A tyrosine on a loop of the target, a DUF3011 domain-containing protein from Ahniella, was the landmark of this site: both chains of the starting antibody Fv packed against it. The structures and binding effects described here were all predicted by a model, and experiments might show something different.

Target sequence: MIRCESRENRQVRCPANVGRGEVEIVTQLSKSPCIEGSSYDYDQQSIWVSNGCRADFRVIAYVQAQLVRCESKEQRRRECPVQGRSIRFSRQLSKTACIENQTWGINRFGVWVDRGCRAEFEVR

Starting Fv: VH: QVQLVQSGAEVKKPGSSVKVSCKASGGIFKNYAFSWVRQAPGQGLEWMGGINALYGTTNYAQKFQGRVTITADESTSTAYMELSSLRSEDTAVYYCARNRAWSPGAKIIWGQGTMVTVSS VL: DIQMTQSPSTLSASVGDRVTITCRASRDIKNDLAWYQQKPGKAPKLLIYLASNLKSGVPSRFSGSGSGTEFTLTISSLQPDDFATYYCQQRFSLPSYTFGGGTKVEIK

Folding the sequences together gives this model.
Amino acid sequence: MIRCESRENRQVRCPANVGRGEVEIVTQLSKSPCIEGSSYDYDQQSIWVSNGCRADFRVIAYVQAQLVRCESKEQRRRECPVQGRSIRFSRQLSKTACIENQTWGINRFGVWVDRGCRAEFEVR
Amino acid sequence: QVQLVQSGAEVKKPGSSVKVSCKASGGIFKNYAFSWVRQAPGQGLEWMGGINALYGTTNYAQKFQGRVTITADESTSTAYMELSSLRSEDTAVYYCARNRAWSPGAKIIWGQGTMVTVSS
Amino acid sequence: DIQMTQSPSTLSASVGDRVTITCRASRDIKNDLAWYQQKPGKAPKLLIYLASNLKSGVPSRFSGSGSGTEFTLTISSLQPDDFATYYCQQRFSLPSYTFGGGTKVEIK
Repeated sequence: MIRCESRENRQVRCPANVGRGEVEIVTQLSKSPCIEGSSYDYDQQSIWVSNGCRADFRVIAYVQAQLVRCESKEQRRRECPVQGRSIRFSRQLSKTACIENQTWGINRFGVWVDRGCRAEFEVR
Repeated sequence: QVQLVQSGAEVKKPGSSVKVSCKASGGIFKNYAFSWVRQAPGQGLEWMGGINALYGTTNYAQKFQGRVTITADESTSTAYMELSSLRSEDTAVYYCARNRAWSPGAKIIWGQGTMVTVSS
Repeated sequence: DIQMTQSPSTLSASVGDRVTITCRASRDIKNDLAWYQQKPGKAPKLLIYLASNLKSGVPSRFSGSGSGTEFTLTISSLQPDDFATYYCQQRFSLPSYTFGGGTKVEIK
């Protein structure tokens, strides 16, 4: 929970680890309205308030797969660094076949593709 | 409350082009993705394409590839969809929608729709 | 493009009925499916995201389930406000976030 308060109508930016999530008001503290996109908004690293908005906020994290595209160009091996707990082959993008452990695979640093395999991978 | 306000209804002749605007009343423009969806009278929803302002990418449904152009103007917080070579089958309500560029659309908002009529 | 097949296309029901709508994807879309409600002359309204997450403010009689290629939207006890058209949408893969064909829920 992150408290962020606009005093004297001044803009205030409060650090927040939004990441790939969203921000919701837990409790509005001010009489002045807190309106998303107007008297408050956020990016992936912060919440800002203005126009007297004062509230307690929370970050709502969604568990969703990230898609990583890894493409072998000119038949050359490509290493695609990926940080996550699991990596799964999602779909083939190339006309050339993508064959596990032959033209693509997973190692401790991420995903590799080779021999013209182009594919999307799901990372959690 | 943030709203998406679209340009007004248009009547067009076959073979011409239409450009529909979608202005957001708030939010930091680069944090969003905009999508365009149309609905012909009595028909279902059809996704046309979108622009992700954070990543600077555009995507078009295969059916519209080559006829649709989606752009954005950060300075005016406005997204645009232009459809060329209009046919009577393009008569529809055209919606814009906006969601966070990094999120699955739990906070998606929609414009009011723009009726485009293509007739001779 | 991923094809989304929605069934039935039309459904007649009475207030209080349990209603189930099915959406089938042409390939594995994991849980990246959204459900929308639309009333005539209005923009669609998001009900459920990521297959099973109820959007804030949506009545708890709505629920979603499924993963992979097969998904359902359930209304546990149909209310007068629920007579509308419902759409699924895959949000798994570009270049097109494809919609299903829709299910019109009509009063019996």

Numbering runs sequentially along each chain, without an antibody scheme. Binder residues are marked heavy or light, and all others belong to the target.

That tyrosine, Y62, met heavy P104 and A106 and light Y49 and L50. CDR-H3 also covered an acidic patch, where heavy R100 formed salt bridges with E36 and D41, heavy K107 paired with E36, and heavy S103 hydrogen-bonded to E22. Each variant was made from the best design so far, the template, and compared with it.

The first variant combined heavy G27->T, L54->G and K107->R with light L50->I, and the modelled interaction got weaker. In the template, heavy G27 made a backbone hydrogen bond with G37, heavy L54 grazed Q44, and light L50 lay against Y62. Heavy K107 reached the V23 backbone as well as E36, a fit that the broader arginine may not have matched. The variant could not be placed reliably, so the cause stayed open.

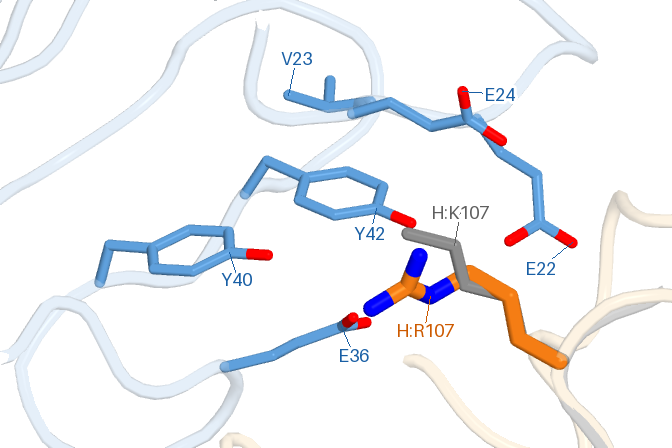
Heavy K107->R overlaid on the template's pose, with the old side chain gray, the new one orange, and target E22, V23, E36 and Y42 blue. Dashes in these pictures mark polar contacts in a single prediction; the description keeps to bonds found in a majority of the models.

With heavy R100->Q and S103->N and light S93->P, the modelled interface deteriorated sharply. No dependable pose emerged, but a neutral glutamine could not have kept the arginine's salt bridges to E36 and D41. The other edits replaced the serine that bonded to E22 and constrained the CDR-L3 backbone, and either may have added to the loss.

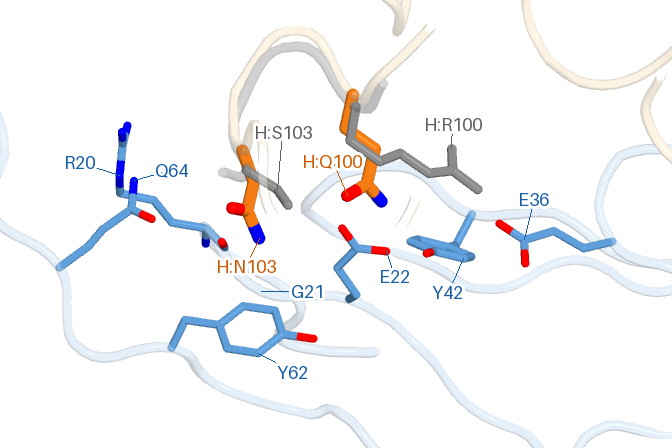
Heavy R100->Q and S103->N overlaid on the template's pose, near target E22, E36, Y42 and Y62.

Heavy R100->K and W102->E, together with light S93->K and L94->F, were strongly disfavored by the calculation. Heavy W102 had rested against R20, Y42, D43 and Q44, whereas neither light residue had a lasting contact. The new pose was uncertain, though exchanging a broad indole for a carboxylate beside an acidic patch seemed the likeliest problem.

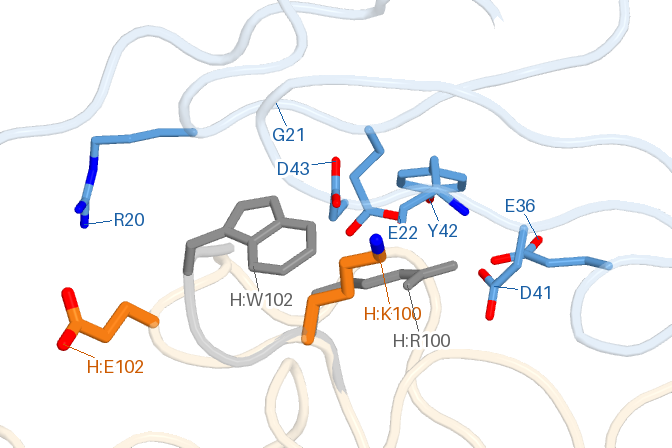
Heavy W102->E and R100->K overlaid on the template's pose, among target R20, E36, D41, Y42 and D43.

The next variant carried heavy S103->E with light L50->V and S93->G, and its modelled interaction was much weaker. Glutamate replaced a hydrogen-bond partner of E22, plausibly setting two negative charges against each other, while valine shortened a side chain that lay on Y62. With no trustworthy pose, both explanations remained inferences.

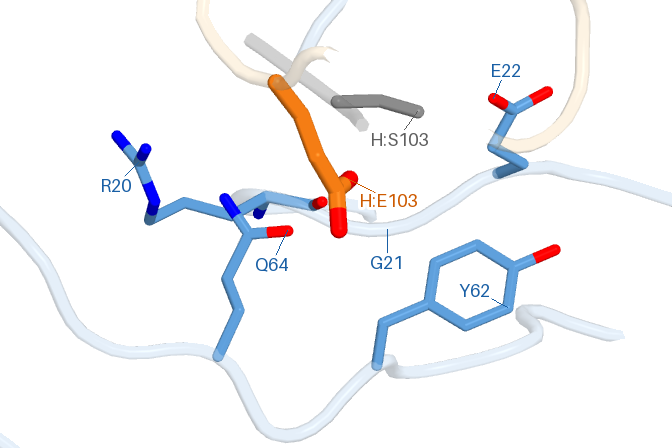
Heavy S103->E overlaid on the template's pose, beside target R20, E22 and Y62.

Heavy T57->N came with light D32->Y and N53->R, and the modelled interface improved. None of the old side chains had held a steady contact. In a shifted pose, heavy N57 met P81, and light Y32 lay against Y62, Q64 and Q66 while bonding to the Q64 backbone. Light R53 touched I60 and paired with E24, despite the like charge of R58 nearby, and light D1 gained a salt bridge to R69. The wider footprint probably helped, and all three edits entered the template.

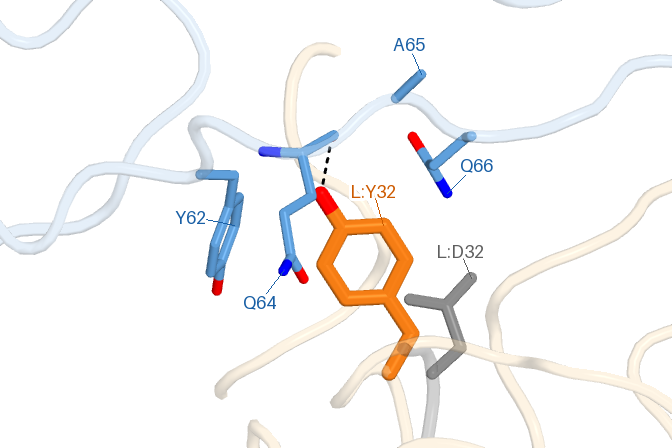
Light D32->Y with target Y62, Q64, A65 and Q66.

Combining heavy Y55->F and R100->H with light Y32->F and F92->D weakened the modelled interaction. The pose moved, and heavy H100 bonded to E22 but lacked the salt bridges to E36 and D41. Light F32 lost the bond to Q64, heavy F55 left Q83, and light D92 gave up the phenylalanine's packing on Q66 and L67 and its backbone bond to L67. Any of these could have mattered.

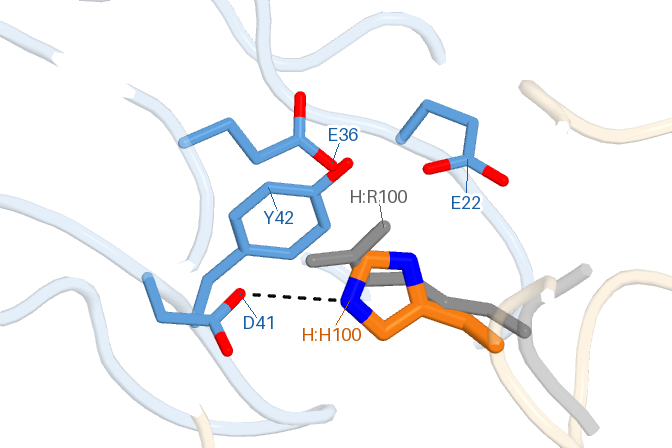
Heavy R100->H with target E22, E36, D41 and Y42.

On its own, heavy R100->Y was disfavored by the calculation. The tyrosine still lay against Y42 and reached E36 and D41, but through hydrogen bonds in place of salt bridges, which suggested that the charge was useful in this template. Backbone bonds from heavy W102 to R20 and from light R91 to Q66 also disappeared.

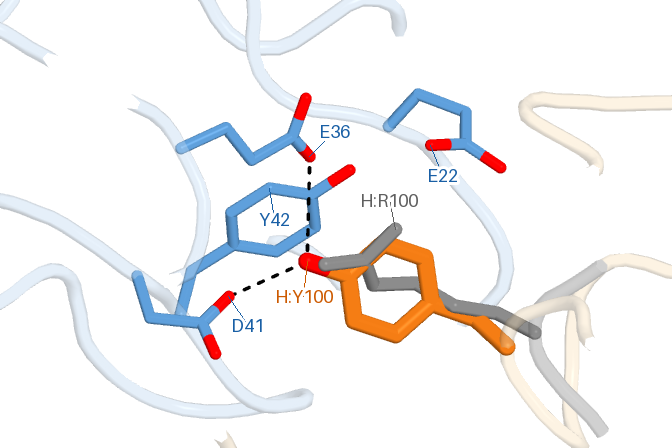
Heavy R100->Y among target E22, E36, D41 and Y42.

After the single edit light Y32->E, the modelled interface deteriorated. Where the ring had covered Y62, Q64 and Q66, glutamate only brushed Q64 and A65, and the salt bridges from light D1 to R69 and light R53 to E24 were lost. A carboxylate is costly to strip of water, and this uncharged stretch probably offered little in return.

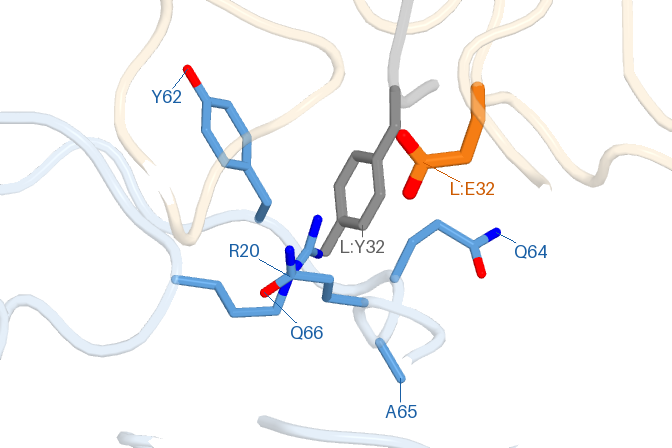
Light Y32->E beside target Y62, Q64, A65 and Q66.

Light S93->N, also alone, made the modelled interaction weaker. The serine had only skimmed L67, and asparagine added a hydrogen bond to the R69 backbone. However, light L94 lost its own backbone bond to R69, and light D1 its salt bridge. The new bond apparently came at the expense of a better arrangement.

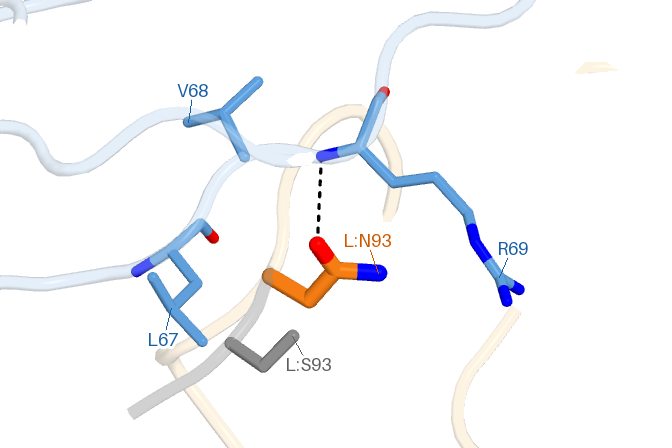
Light S93->N with target L67, V68 and R69.

A variant with heavy Y55->F and light N31->S and Y32->L was favored by the calculation. Heavy F55 stayed on Q83, light S31 was as unengaged as its predecessor, and light L32 only grazed the stretch from Q64 to Q66. Heavy G27 regained its backbone bond to G37, while light R53 lost its salt bridge. These contacts did not readily explain the gain, but the aromatic ring at light 32 was evidently dispensable. This variant became the template.

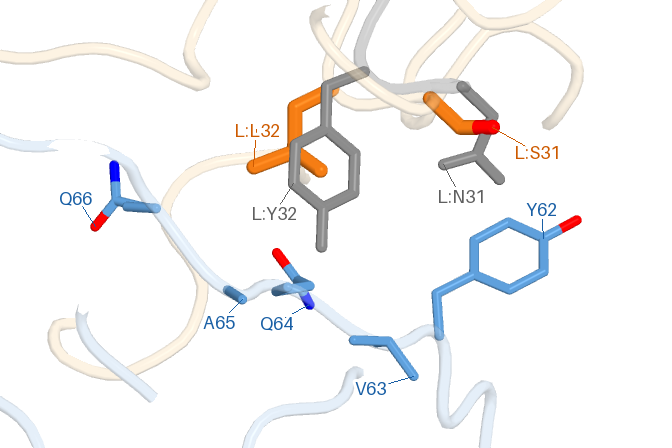
Light Y32->L and N31->S along target Y62 to Q66.

Heavy N31->A, A101->K and G105->D, joined by light S93->G, left the modelled interaction far weaker. The three heavy residues had made little or no contact, while light S93 had bonded to the L67 backbone. No reliable pose was found. Two larger, charged residues may have disturbed the shape of CDR-H3, although light S93->G had also appeared in an earlier large loss.

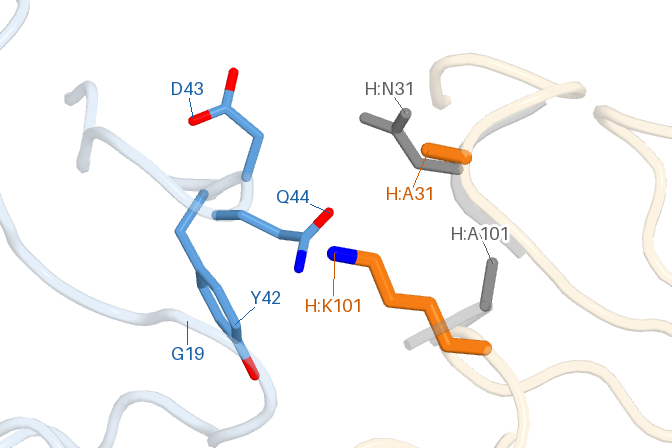
Heavy A101->K and N31->A overlaid on the template's pose, near target G19, Y42, D43 and Q44.

With heavy N31->M, F55->Y and R100->Y and light L94->Y, the modelled interface improved. Heavy M31 reached W48, a good partner for a flexible nonpolar side chain, where asparagine had merely brushed Y42 and D43. Heavy Y55 settled on P81, and heavy T58 and N59 gained hydrogen bonds to R78. Light Y94 preserved the backbone bonds to L67 and R69. Heavy Y100 again traded salt bridges for hydrogen bonds, so given its earlier result alone, the accompanying edits may have offset a cost or changed its setting. All four were carried forward.

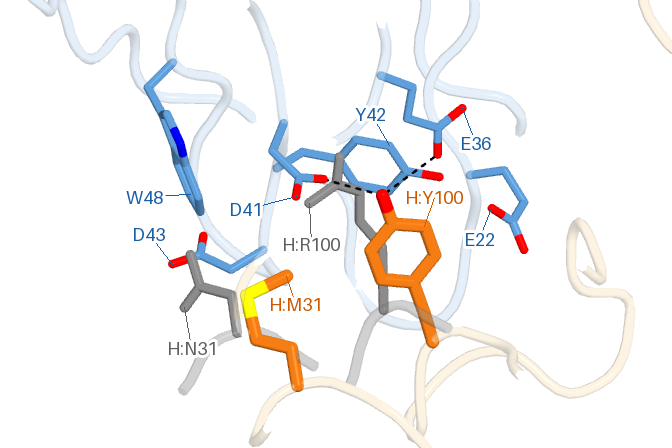
Heavy R100->Y and N31->M with target E36, D41, Y42 and W48.

Heavy M31->Q with light S93->L and Y94->D made the modelled interface deteriorate badly. The pose shifted, and light D94 paired with the backbone of A65 and L67 instead of L67 and R69, as though CDR-L3 had slipped two residues along the strand. Light L93 found packing on A65, L67 and E122, but CDR-H1 lost its hold on W48 and G37. The new contacts apparently could not replace the old alignment.

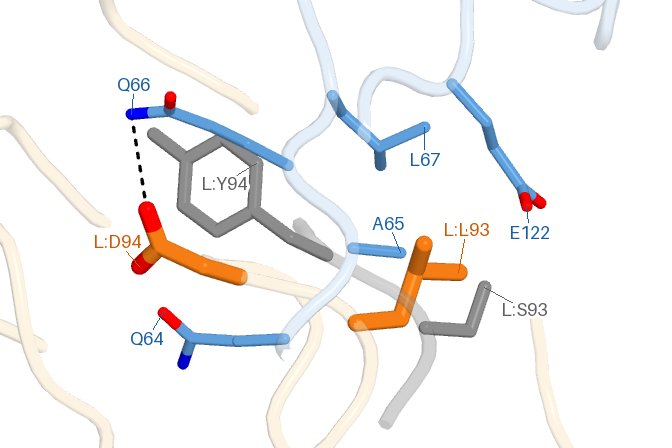
Light Y94->D and S93->L, with the template overlaid on the new pose, near target Q64, A65, L67 and E122.

The lone edit light K30->S strengthened the modelled interaction. Lysine had lain against Q64, which serine hardly reached, and light S31 lost its backbone bond to that residue. Meanwhile heavy A106 gained a backbone hydrogen bond to Y62. The smaller side chain perhaps let this target loop settle better between the two chains, and the edit joined the template.

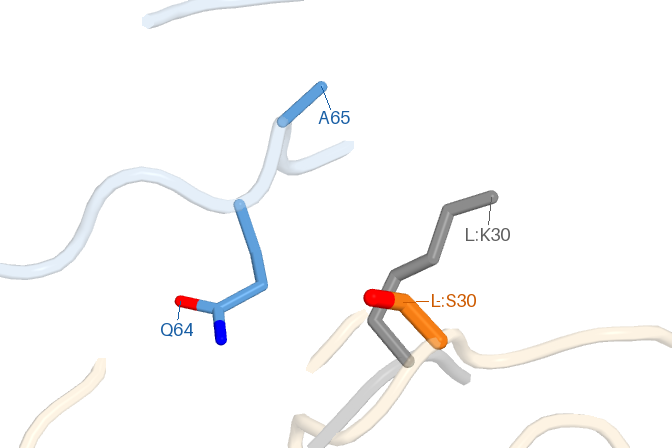
Light K30->S beside target Q64 and A65.

Heavy G27->Y, Y55->S and W102->L, along with light Y94->L, were heavily disfavored by the calculation. Heavy W102 had been enclosed by R20, Y42, D43, Q44 and Q83, and heavy Y55 had covered P81 and Q83. Both rings were now gone, and a bulky one replaced the glycine bonded to G37. The pose was unresolved, but the heavy edits were the likelier cause, since earlier templates had tolerated light L94.

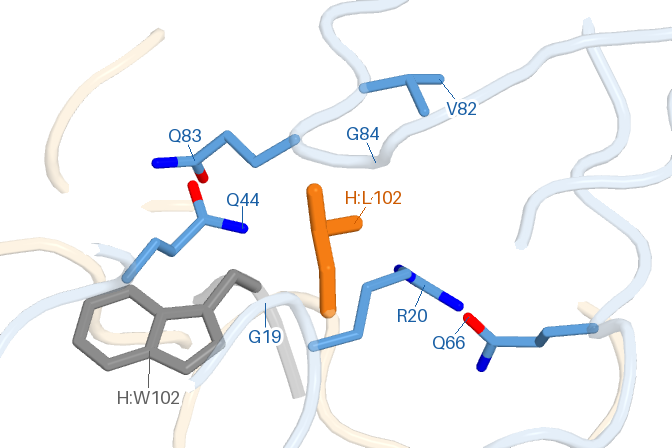
Heavy W102->L overlaid on the template's pose, among target G19, R20, Q44 and Q83.

When heavy G26->P was combined with light S30->D and L32->P, the modelled interaction got weaker. Heavy P26 gained packing on G37 and S38, and light D30 formed a salt bridge with R124. But light P32 only skimmed A65, where leucine had covered Y62, Q64 and Q66, and heavy P104 also came off Y62. Looser packing around that tyrosine may have outweighed the gains.

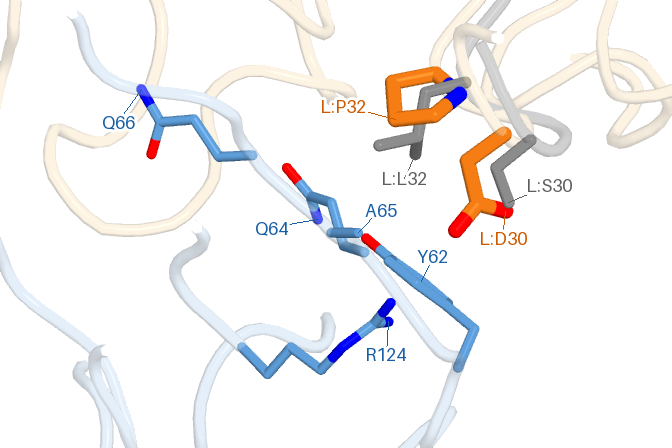
Light L32->P and S30->D with target Y62, Q64, A65, Q66 and R124.

The best design overall was the template that emerged from light K30->S. It differed from the start by heavy N31->M, T57->N and R100->Y and light K30->S, N31->S, D32->L, N53->R and L94->Y. Its modelled interaction was far stronger than that of the starting Fv, and its interface was predicted with confidence.

Final Fv: VH: QVQLVQSGAEVKKPGSSVKVSCKASGGIFKMYAFSWVRQAPGQGLEWMGGINALYGNTNYAQKFQGRVTITADESTSTAYMELSSLRSEDTAVYYCARNYAWSPGAKIIWGQGTMVTVSS VL: DIQMTQSPSTLSASVGDRVTITCRASRDISSLLAWYQQKPGKAPKLLIYLASRLKSGVPSRFSGSGSGTEFTLTISSLQPDDFATYYCQQRFSYPSYTFGGGTKVEIK

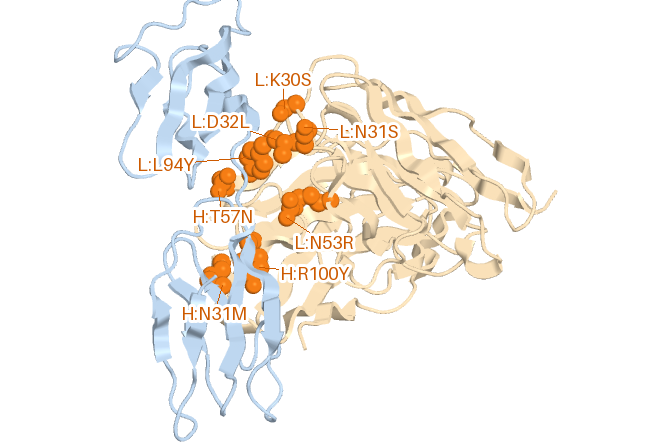
The whole final complex, with the target pale blue, the binder pale orange, and side chains that differ from the start as orange spheres.

Against this target, the predictions favored a CDR-H3 with tryptophan at heavy 102 and hydrogen-bond donors facing E22, E36 and D41: serine at heavy 103, lysine at heavy 107, and arginine or tyrosine at heavy 100. Arginine did better in the direct comparison, although the best design carried tyrosine. Around Y62 they favored nonpolar packing from heavy P104, light L50 and a leucine or tyrosine at light 32, with a small serine at light 30.

The favored designs also paired the backbone of light 92 and 94 with L67 and R69, using phenylalanine at the former and leucine or tyrosine at the latter. Heavy I28 and M31 against W48, heavy G27 against G37, and CDR-H2 against R78, P81 and Q83 completed the footprint. Most edits came in groups, so the firmest warnings were against glutamate at light 32 and asparagine at light 93. More tentatively, the predictions disfavored acidic residues in CDR-H3 or at light 92 and 94, removal of the tryptophan, and new contacts gained at the cost of the packing on Y62 or the backbone pairing with the target strand.